# Side-chain swaps in a minibinder against DarP

This site on DarP, the dual-action ribosomal maturation protein of Gammaproteobacteria, posed a mixed chemical problem. Its helices displayed phenylalanines among arginines and glutamates, so a binder had to cover greasy rings while accommodating charges of both signs.

Target sequence: MKELDEDGLVVRPNKTRLKRELADLQSLVMEIIALGPGDRARLHLDDKFLEGVALAAKMKPSTGRNRQVKYLVKLLQKQDLDQVRHWFETRNSKHAEENRHFHALEQWRDRLVEEGDAALGEFLEQFPQTDRQQLRALIRGAVKEKSTGKPAGAGRKLFRMLRENSVES

Starting 64-residue minibinder: VDDWLPYEMYEKAKLLFELLENPGDPGAAAKIEAKKAGMTEEEFDKMYKMYELGYLEFFVERNQ

Predicted complex (target, then binder):
Amino acid sequence: MKELDEDGLVVRPNKTRLKRELADLQSLVMEIIALGPGDRARLHLDDKFLEGVALAAKMKPSTGRNRQVKYLVKLLQKQDLDQVRHWFETRNSKHAEENRHFHALEQWRDRLVEEGDAALGEFLEQFPQTDRQQLRALIRGAVKEKSTGKPAGAGRKLFRMLRENSVES
Amino acid sequence: VDDWLPYEMYEKAKLLFELLENPGDPGAAAKIEAKKAGMTEEEFDKMYKMYELGYLEFFVERNQ
């Protein structure tokens, strides 16, 4: 696919790649700024870069923040970009797995409230370490909370117990 | 689940989670303390809903 400028002339591949590379670096800087300090430390990036990221993370959107981001792009160009991209791919895969587990827990909670003992038996077969009496009590609380419509924390406590007893993390 | 909160909300989320986990009246007192810490009404309402669904704890753990 060839890119054309507004005059219909073929855009030079080198200029197009530079524009794309700079935009990619800026996006990557923004993703690194969005990380928490613990995750940033695990990237093993240069201390000067990490200090600049911490500064940018505290700034509100402004012309000054934009200048800081441009500075960080220059510093990031000197880092091992493949390592950084791989780290994000690994992190994103881990987050997707966590989200699937979380969604499965949501489904268990809903089934336990709607189906009662049938779902309870199925959960206990899969996670036999679970305290049956405690789980049954939490389910009854969540059913009552749903029927009254008044929040009492029962659904949250049920969800927490399901999460604790489905430890495949 | 995927787009709950940006990390910039982590400190506010952690504060609110700790306030709501205290025994007693977690709603009214937590709202007052959250506002003192600079949390907007919209931020509080979203995070409180996440807390009641069990999501706020997960967000805090993922980002610590």

All structures and outcomes here were computed, and none was checked by experiment. Each mutant was made from the incumbent, the best binder up to that point, and compared with it.

## 1. Val1→Pro

Val1, in the binder's opening loop, rested against target Phe102. With proline there, the mutant was predicted to bind better and became the incumbent. Pro1 only grazed target Asn99, so contacts did not explain the gain, though the ring may have stiffened the chain end.

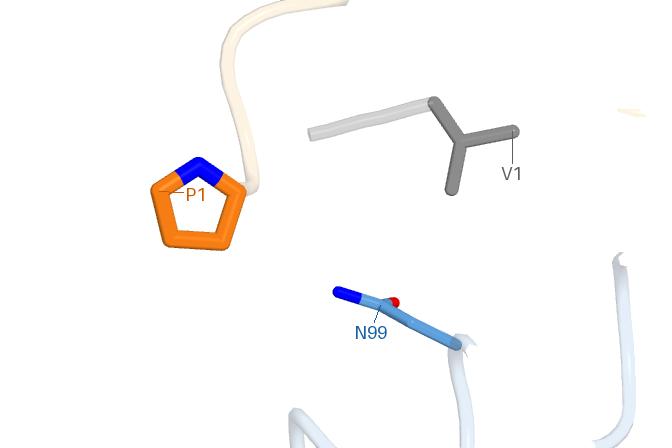
Val1→Pro near target Asn99, with the old binder laid onto the new pose (old side chain gray, new orange, target residues blue). Throughout, dashed lines are the polar contacts of just the one model drawn; the discussion ignores those that don't recur across predictions.

## 2. Arg62→Tyr

Arg62, in binder helix 4, lay against target His95, hydrogen-bonded to its backbone and to target Asn99, and formed a salt bridge with target Glu98. The predicted effect of tyrosine was strongly negative. The mutant could not be placed reliably, plausibly because a neutral ring could not reproduce that polar network.

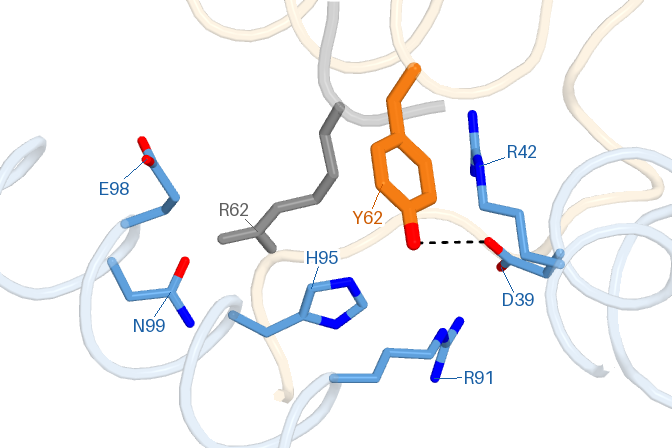
Arg62→Tyr amid target residues including His95, Glu98 and Asn99.

## 3. Arg62→Gln

Glutamine was next to replace the arginine that engaged target His95, Glu98 and Asn99. By the model, this mutant was far less likely to bind, and its position on DarP was uncertain. Glutamine can donate hydrogen bonds, but probably lacked the necessary reach and charge.

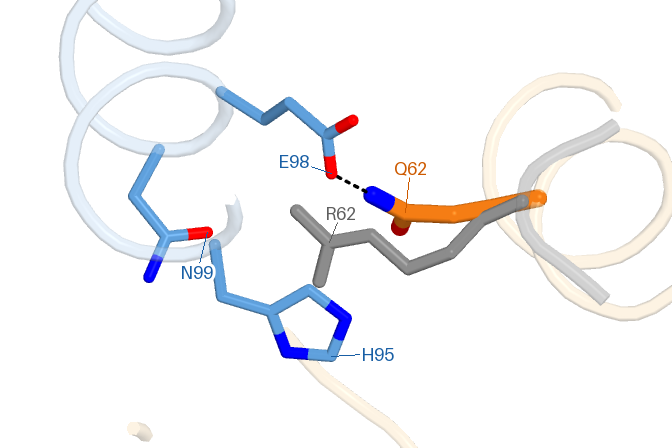
Arg62→Gln with target His95, Glu98 and Asn99.

## 4. Leu53→Met

Leu53, in binder helix 3, brushed target Arg109 and Phe159. Methionine was predicted to be harmless but no real improvement, so leucine stayed. The new side chain skimmed the same residues and target Phe102, apparently too lightly to matter.

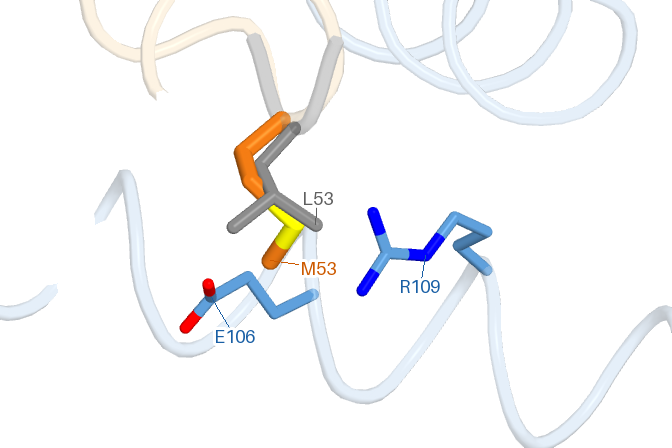
Leu53→Met beside target Glu106 and Arg109.

## 5. Glu52→Asn

Glu52, also in binder helix 3, made glancing contact with target Pro151 and Arg156. The swap to asparagine was computed to be favorable and was carried forward.

Asn52 settled against target Pro151. Elsewhere, binder Pro1 came to rest on target Phe102, while binder Tyr55 gained a hydrogen bond to target Arg109 and contact with target Phe159. A shorter, neutral side chain may have let the whole binder sit more snugly.

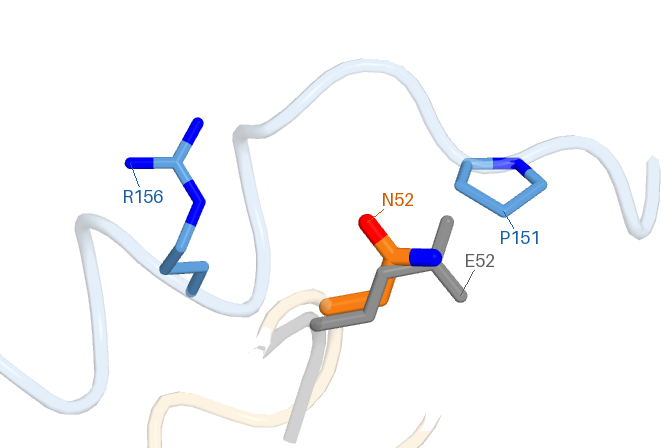
Glu52→Asn with target Pro151 and Arg156.

## 6. Lys31→Arg

Lys31, in binder helix 2, had no lasting contact with DarP. The arginine mutant was predicted to bind worse and was dropped. Arg31 kept the charge and likewise found no partner, leaving the result unexplained.

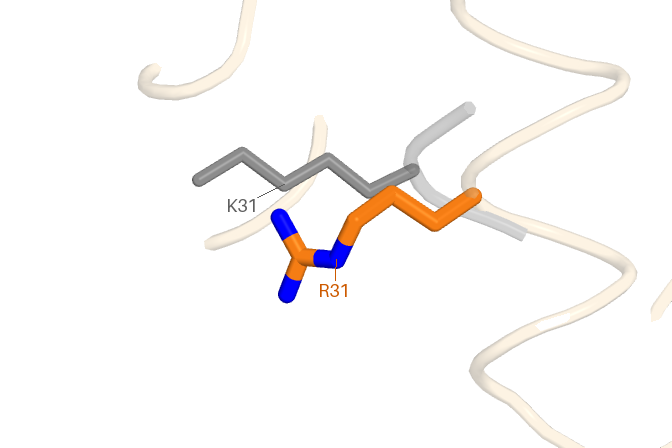
Lys31→Arg, with no target residue close enough to draw.

## 7. Tyr55→Val

Tyr55, in binder helix 4, nestled among target Phe102, Glu106 and Phe159 and hydrogen-bonded to target Glu106 and Arg109. Valine was predicted to be very harmful.

Of those partners, Val55 retained only Phe102. Binder Phe58 picked up target Phe159, but the binder's opening loop let go, Pro1 from target Phe102 and Asp2 from target Asn99. Losing both the ring and its hydroxyl probably changed how the binder sat.

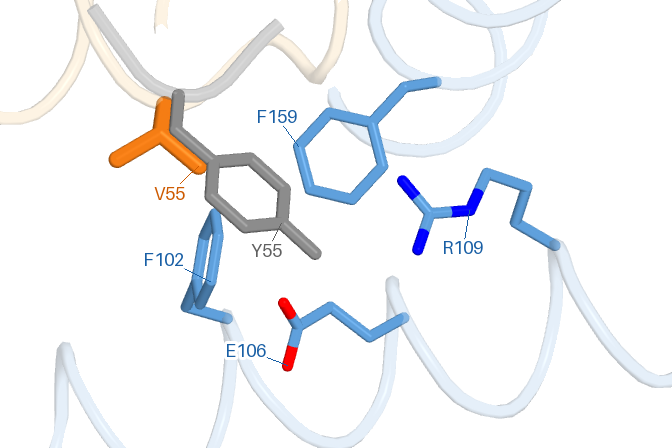
Tyr55→Val among target Phe102, Glu106, Arg109 and Phe159.

## 8. Glu21→Gln

From binder helix 1, Glu21 formed salt bridges with target Arg156 and Arg160. Glutamine made binding less likely, by the model. Gln21 held neither arginine despite being similar in size to glutamate, which pointed to the negative charge as the useful feature.

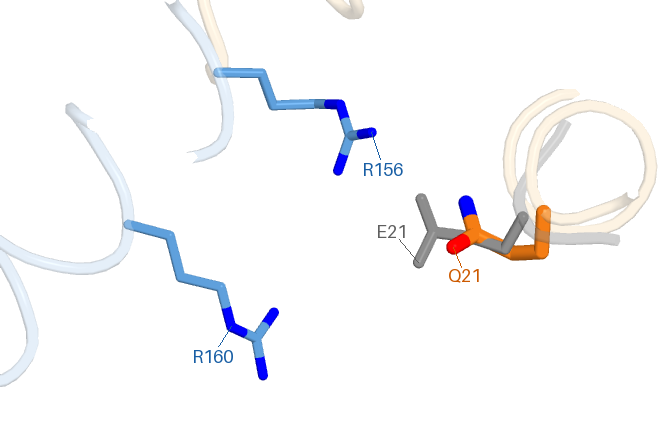
Glu21→Gln with target Arg156 and Arg160.

## 9. Phe58→Glu

Phe58, in binder helix 4, leaned on target Phe102 and Arg163. Glutamate was computed to be highly unfavorable, and no dependable arrangement of the complex emerged. Although an acid might in principle pair with the arginine, this spot seemed to need the ring's broad nonpolar face.

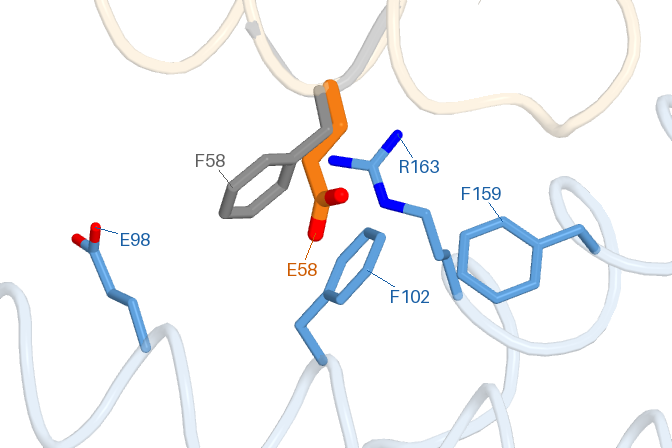
Phe58→Glu laid onto the earlier design's pose, with target Glu98, Phe102, Phe159 and Arg163.

## 10. Arg62→Glu

This swap reversed the charge of the binder residue facing target His95, Glu98 and Asn99. The mutant was predicted to bind far worse and had no trustworthy placement. A salt bridge to Glu98 had presumably given way to repulsion.

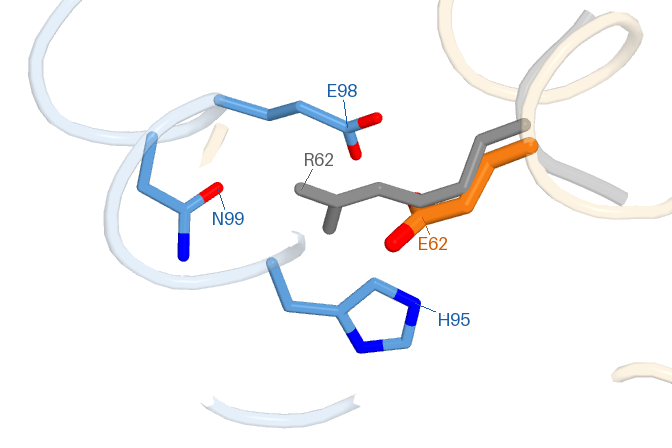
Arg62→Glu beside target His95, Glu98 and Asn99.

## 11. Pro23→Arg

Pro23, in binder helix 1, made no persistent contact with the target. The predicted effect of arginine was positive, and the mutant took over as incumbent. Arg23 had no steady partner either, so the cause was unclear. Replacing proline restores a backbone NH, which might have suited the helix.

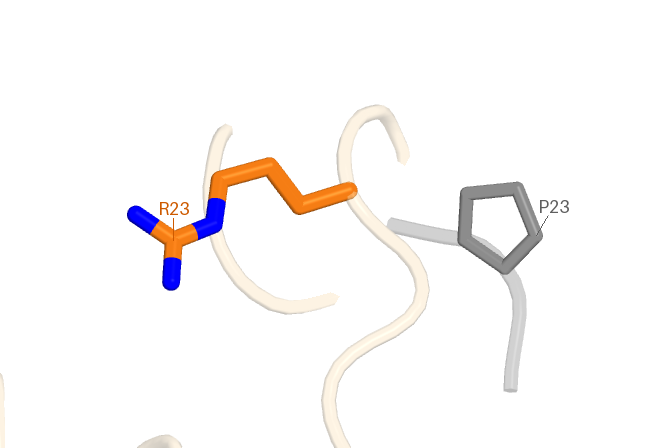
Pro23→Arg, with the old binder laid onto the new pose and no target residue near enough to draw.

## 12. Glu21→Trp

A bulky indole replaced the binder carboxylate that bridged target Arg156 and Arg160. Binding became far less likely, by the model, which could not settle on a placement. Tryptophan removed the charge, as glutamine had, and may also have crowded the arginines.

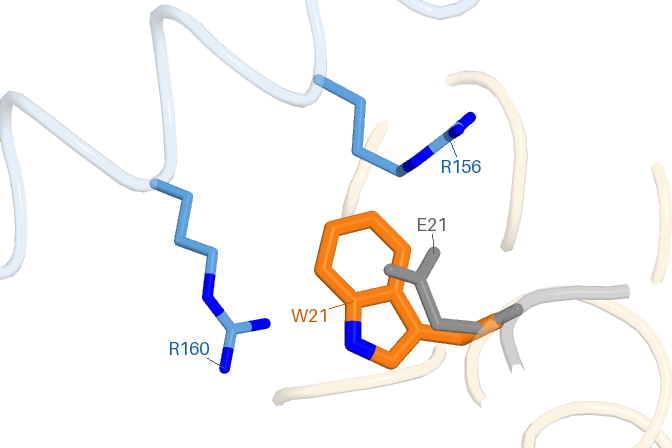
Glu21→Trp near target Arg156 and Arg160.

## 13. Lys31→Arg

Binder Lys31, still without a steady target partner, was again swapped for arginine, now alongside binder Arg23. The predicted effect was about neutral, and lysine was retained. Arg31 again formed no lasting contact, so the interface did not explain the difference from mutant 6.

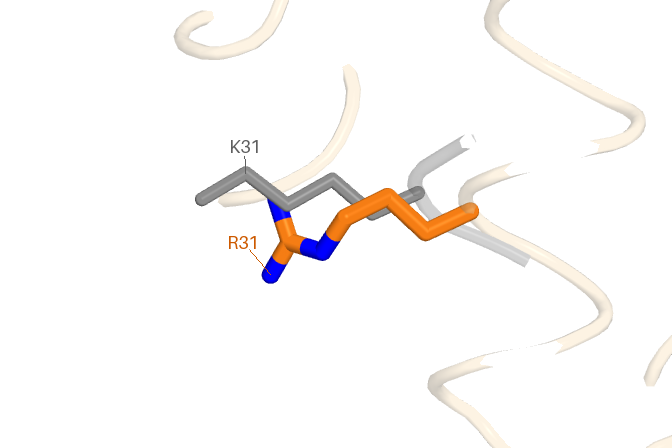
Lys31→Arg, with no target residue within drawing distance.

## 14. Phe58→Ile

Isoleucine, also hydrophobic, replaced the binder ring lying against target Phe102 and Arg163. This swap was predicted to be severely harmful.

Ile58 touched both residues and target Phe159 as well, but binder Arg62 lost its hydrogen bond to the backbone of target His95. Together with the glutamate mutant, this suggested that a flat aromatic shape mattered, perhaps in positioning helix 4.

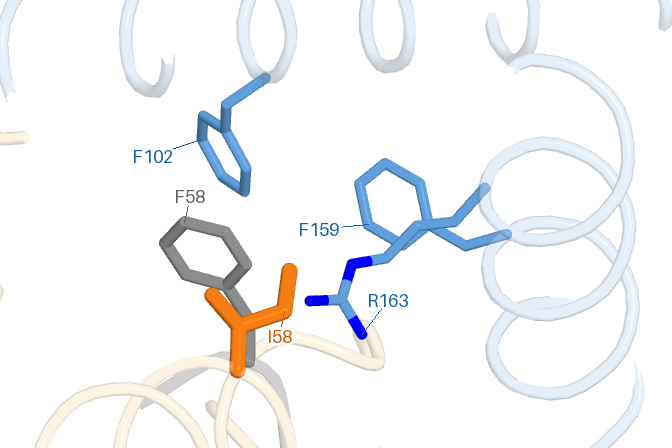
Phe58→Ile among target Phe102, Phe159 and Arg163.

## 15. Leu53→Phe

In the incumbent, Leu53 lightly touched target Arg109, Arg156 and Phe159. Phenylalanine was computed to be unfavorable. Its contacts were the same and just as faint, offering no explanation, though a rigid ring may have fitted less easily than leucine or methionine.

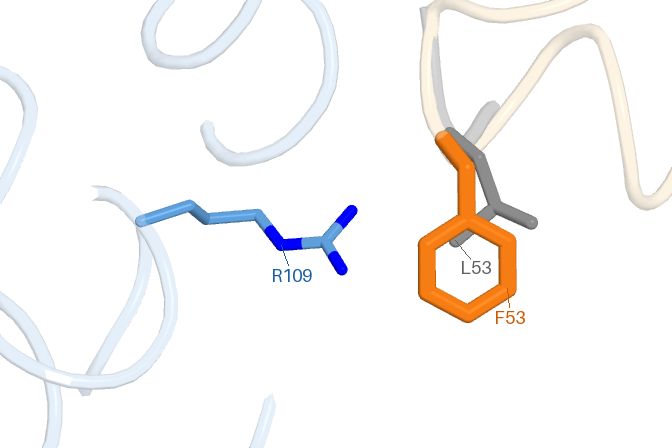
Leu53→Phe next to target Arg109.

## 16. Arg62→Thr

Threonine took the place of the long binder side chain that reached target His95, Glu98 and Asn99. The predicted effect was large and negative, with no convincing bound arrangement. Like every other replacement here, threonine lacked the positively charged guanidinium group that probably held the network together.

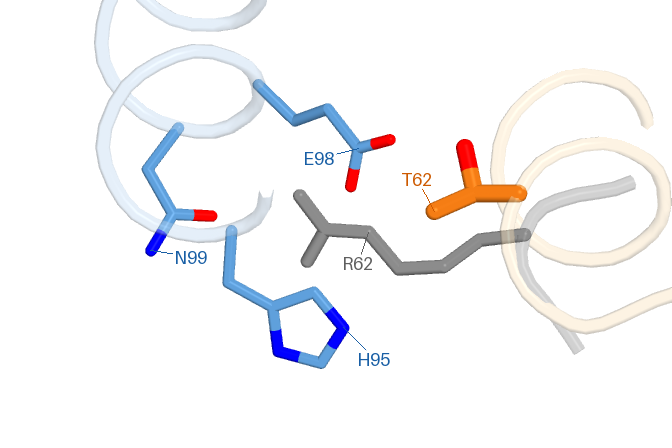
Arg62→Thr with target His95, Glu98 and Asn99.

## 17. Pro1→Gln

By this stage, binder Pro1 sat against target Asn99 and Phe102. With glutamine, the design was predicted to bind worse.

Gln1 found no stable contact and binder Asp2 lost its hydrogen bond to target Asn99, although binder Tyr7 gained contact with target Leu35. Proline's advantage over both valine and glutamine was consistent with a benefit from rigidity.

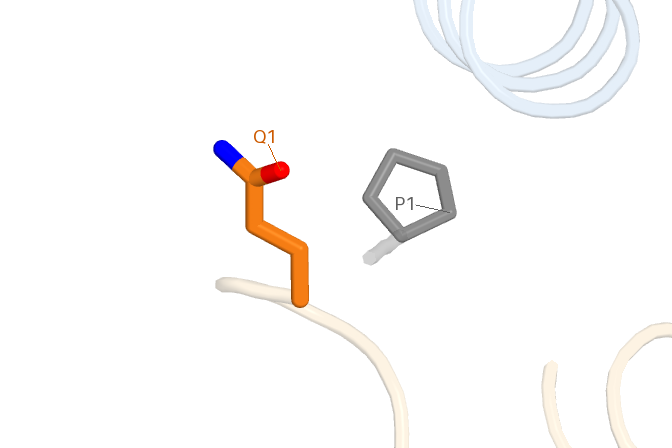
Pro1→Gln, with the old binder laid onto the new pose and no target residue close enough to show.

## 18. Tyr55→Leu

Leucine replaced the binder tyrosine that touched target Phe102 and Phe159 and hydrogen-bonded to target Glu106 and Arg109. The swap was computed to be strongly unfavorable.

Leu55 reached both phenylalanines but made neither hydrogen bond, and binder Pro1 and Asp2 lost the same contacts as in the Val55 mutant. Hydrophobic contact alone appeared insufficient.

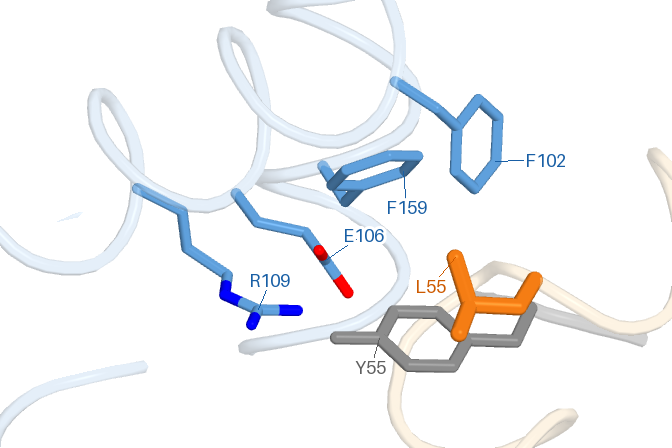
Tyr55→Leu with target Phe102, Glu106, Arg109 and Phe159.

## 19. Glu21→Lys

Lysine put a positive charge where binder Glu21 had paired with target Arg156 and Arg160. By the model, the mutant was much less likely to bind.

Lys21 had no steady partner. The backbone of binder Leu53 gained a hydrogen bond to target Arg109, while binder Tyr55 lost its hold on target Arg109 and Phe159. Repulsion may have shifted the binder, which would explain a heavier penalty than glutamine's.

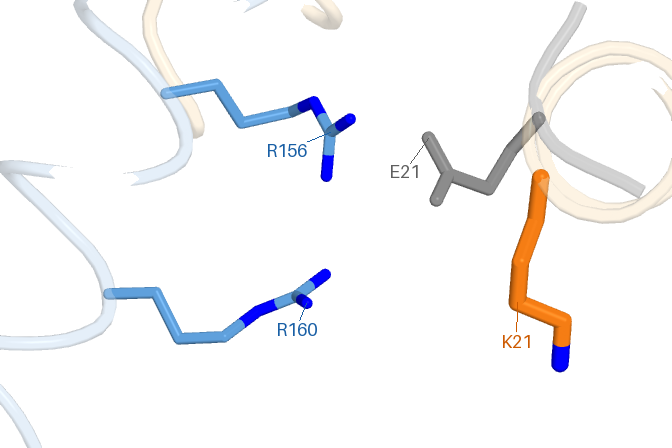
Glu21→Lys beside target Arg156 and Arg160.

## The best design and what DarP asked of it

The last incumbent carried Val1→Pro/Pro23→Arg/Glu52→Asn. It was predicted to bind far better than the start, with a confidently modelled interface.

Final sequence: PDDWLPYEMYEKAKLLFELLENRGDPGAAAKIEAKKAGMTEEEFDKMYKMYNLGYLEFFVERNQ

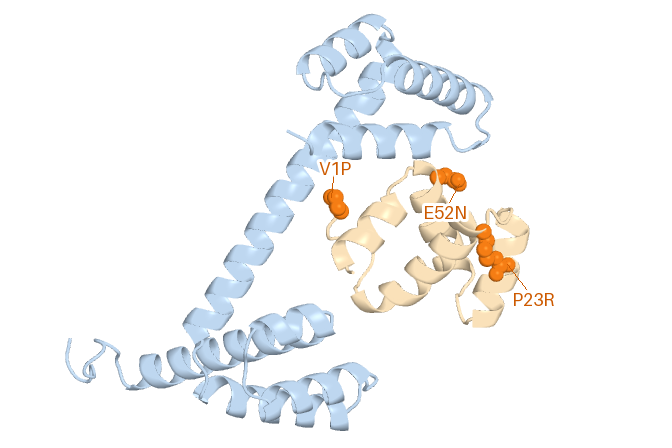
The whole final complex, with DarP pale blue, the binder pale orange and side chains that differ from the start as orange spheres.

The predictions favored an interface carried by binder helix 4: tyrosine at 55 for both packing and hydrogen bonds, phenylalanine at 58 against target Phe102 and Arg163, and arginine at 62 for target His95, Glu98 and Asn99. They also favored an acid at binder position 21, facing target Arg156 and Arg160. Binder Glu57 and Glu61 paired with target Arg160 and Arg163, respectively, but were never varied.

Around this core, the model preferred proline at binder position 1, asparagine at 52 and, for unclear reasons, arginine at 23. It disfavored trading the rings at 55 and 58 for aliphatic side chains, placing an acid at 58 or phenylalanine at 53, and removing or reversing the charges at 21 and 62.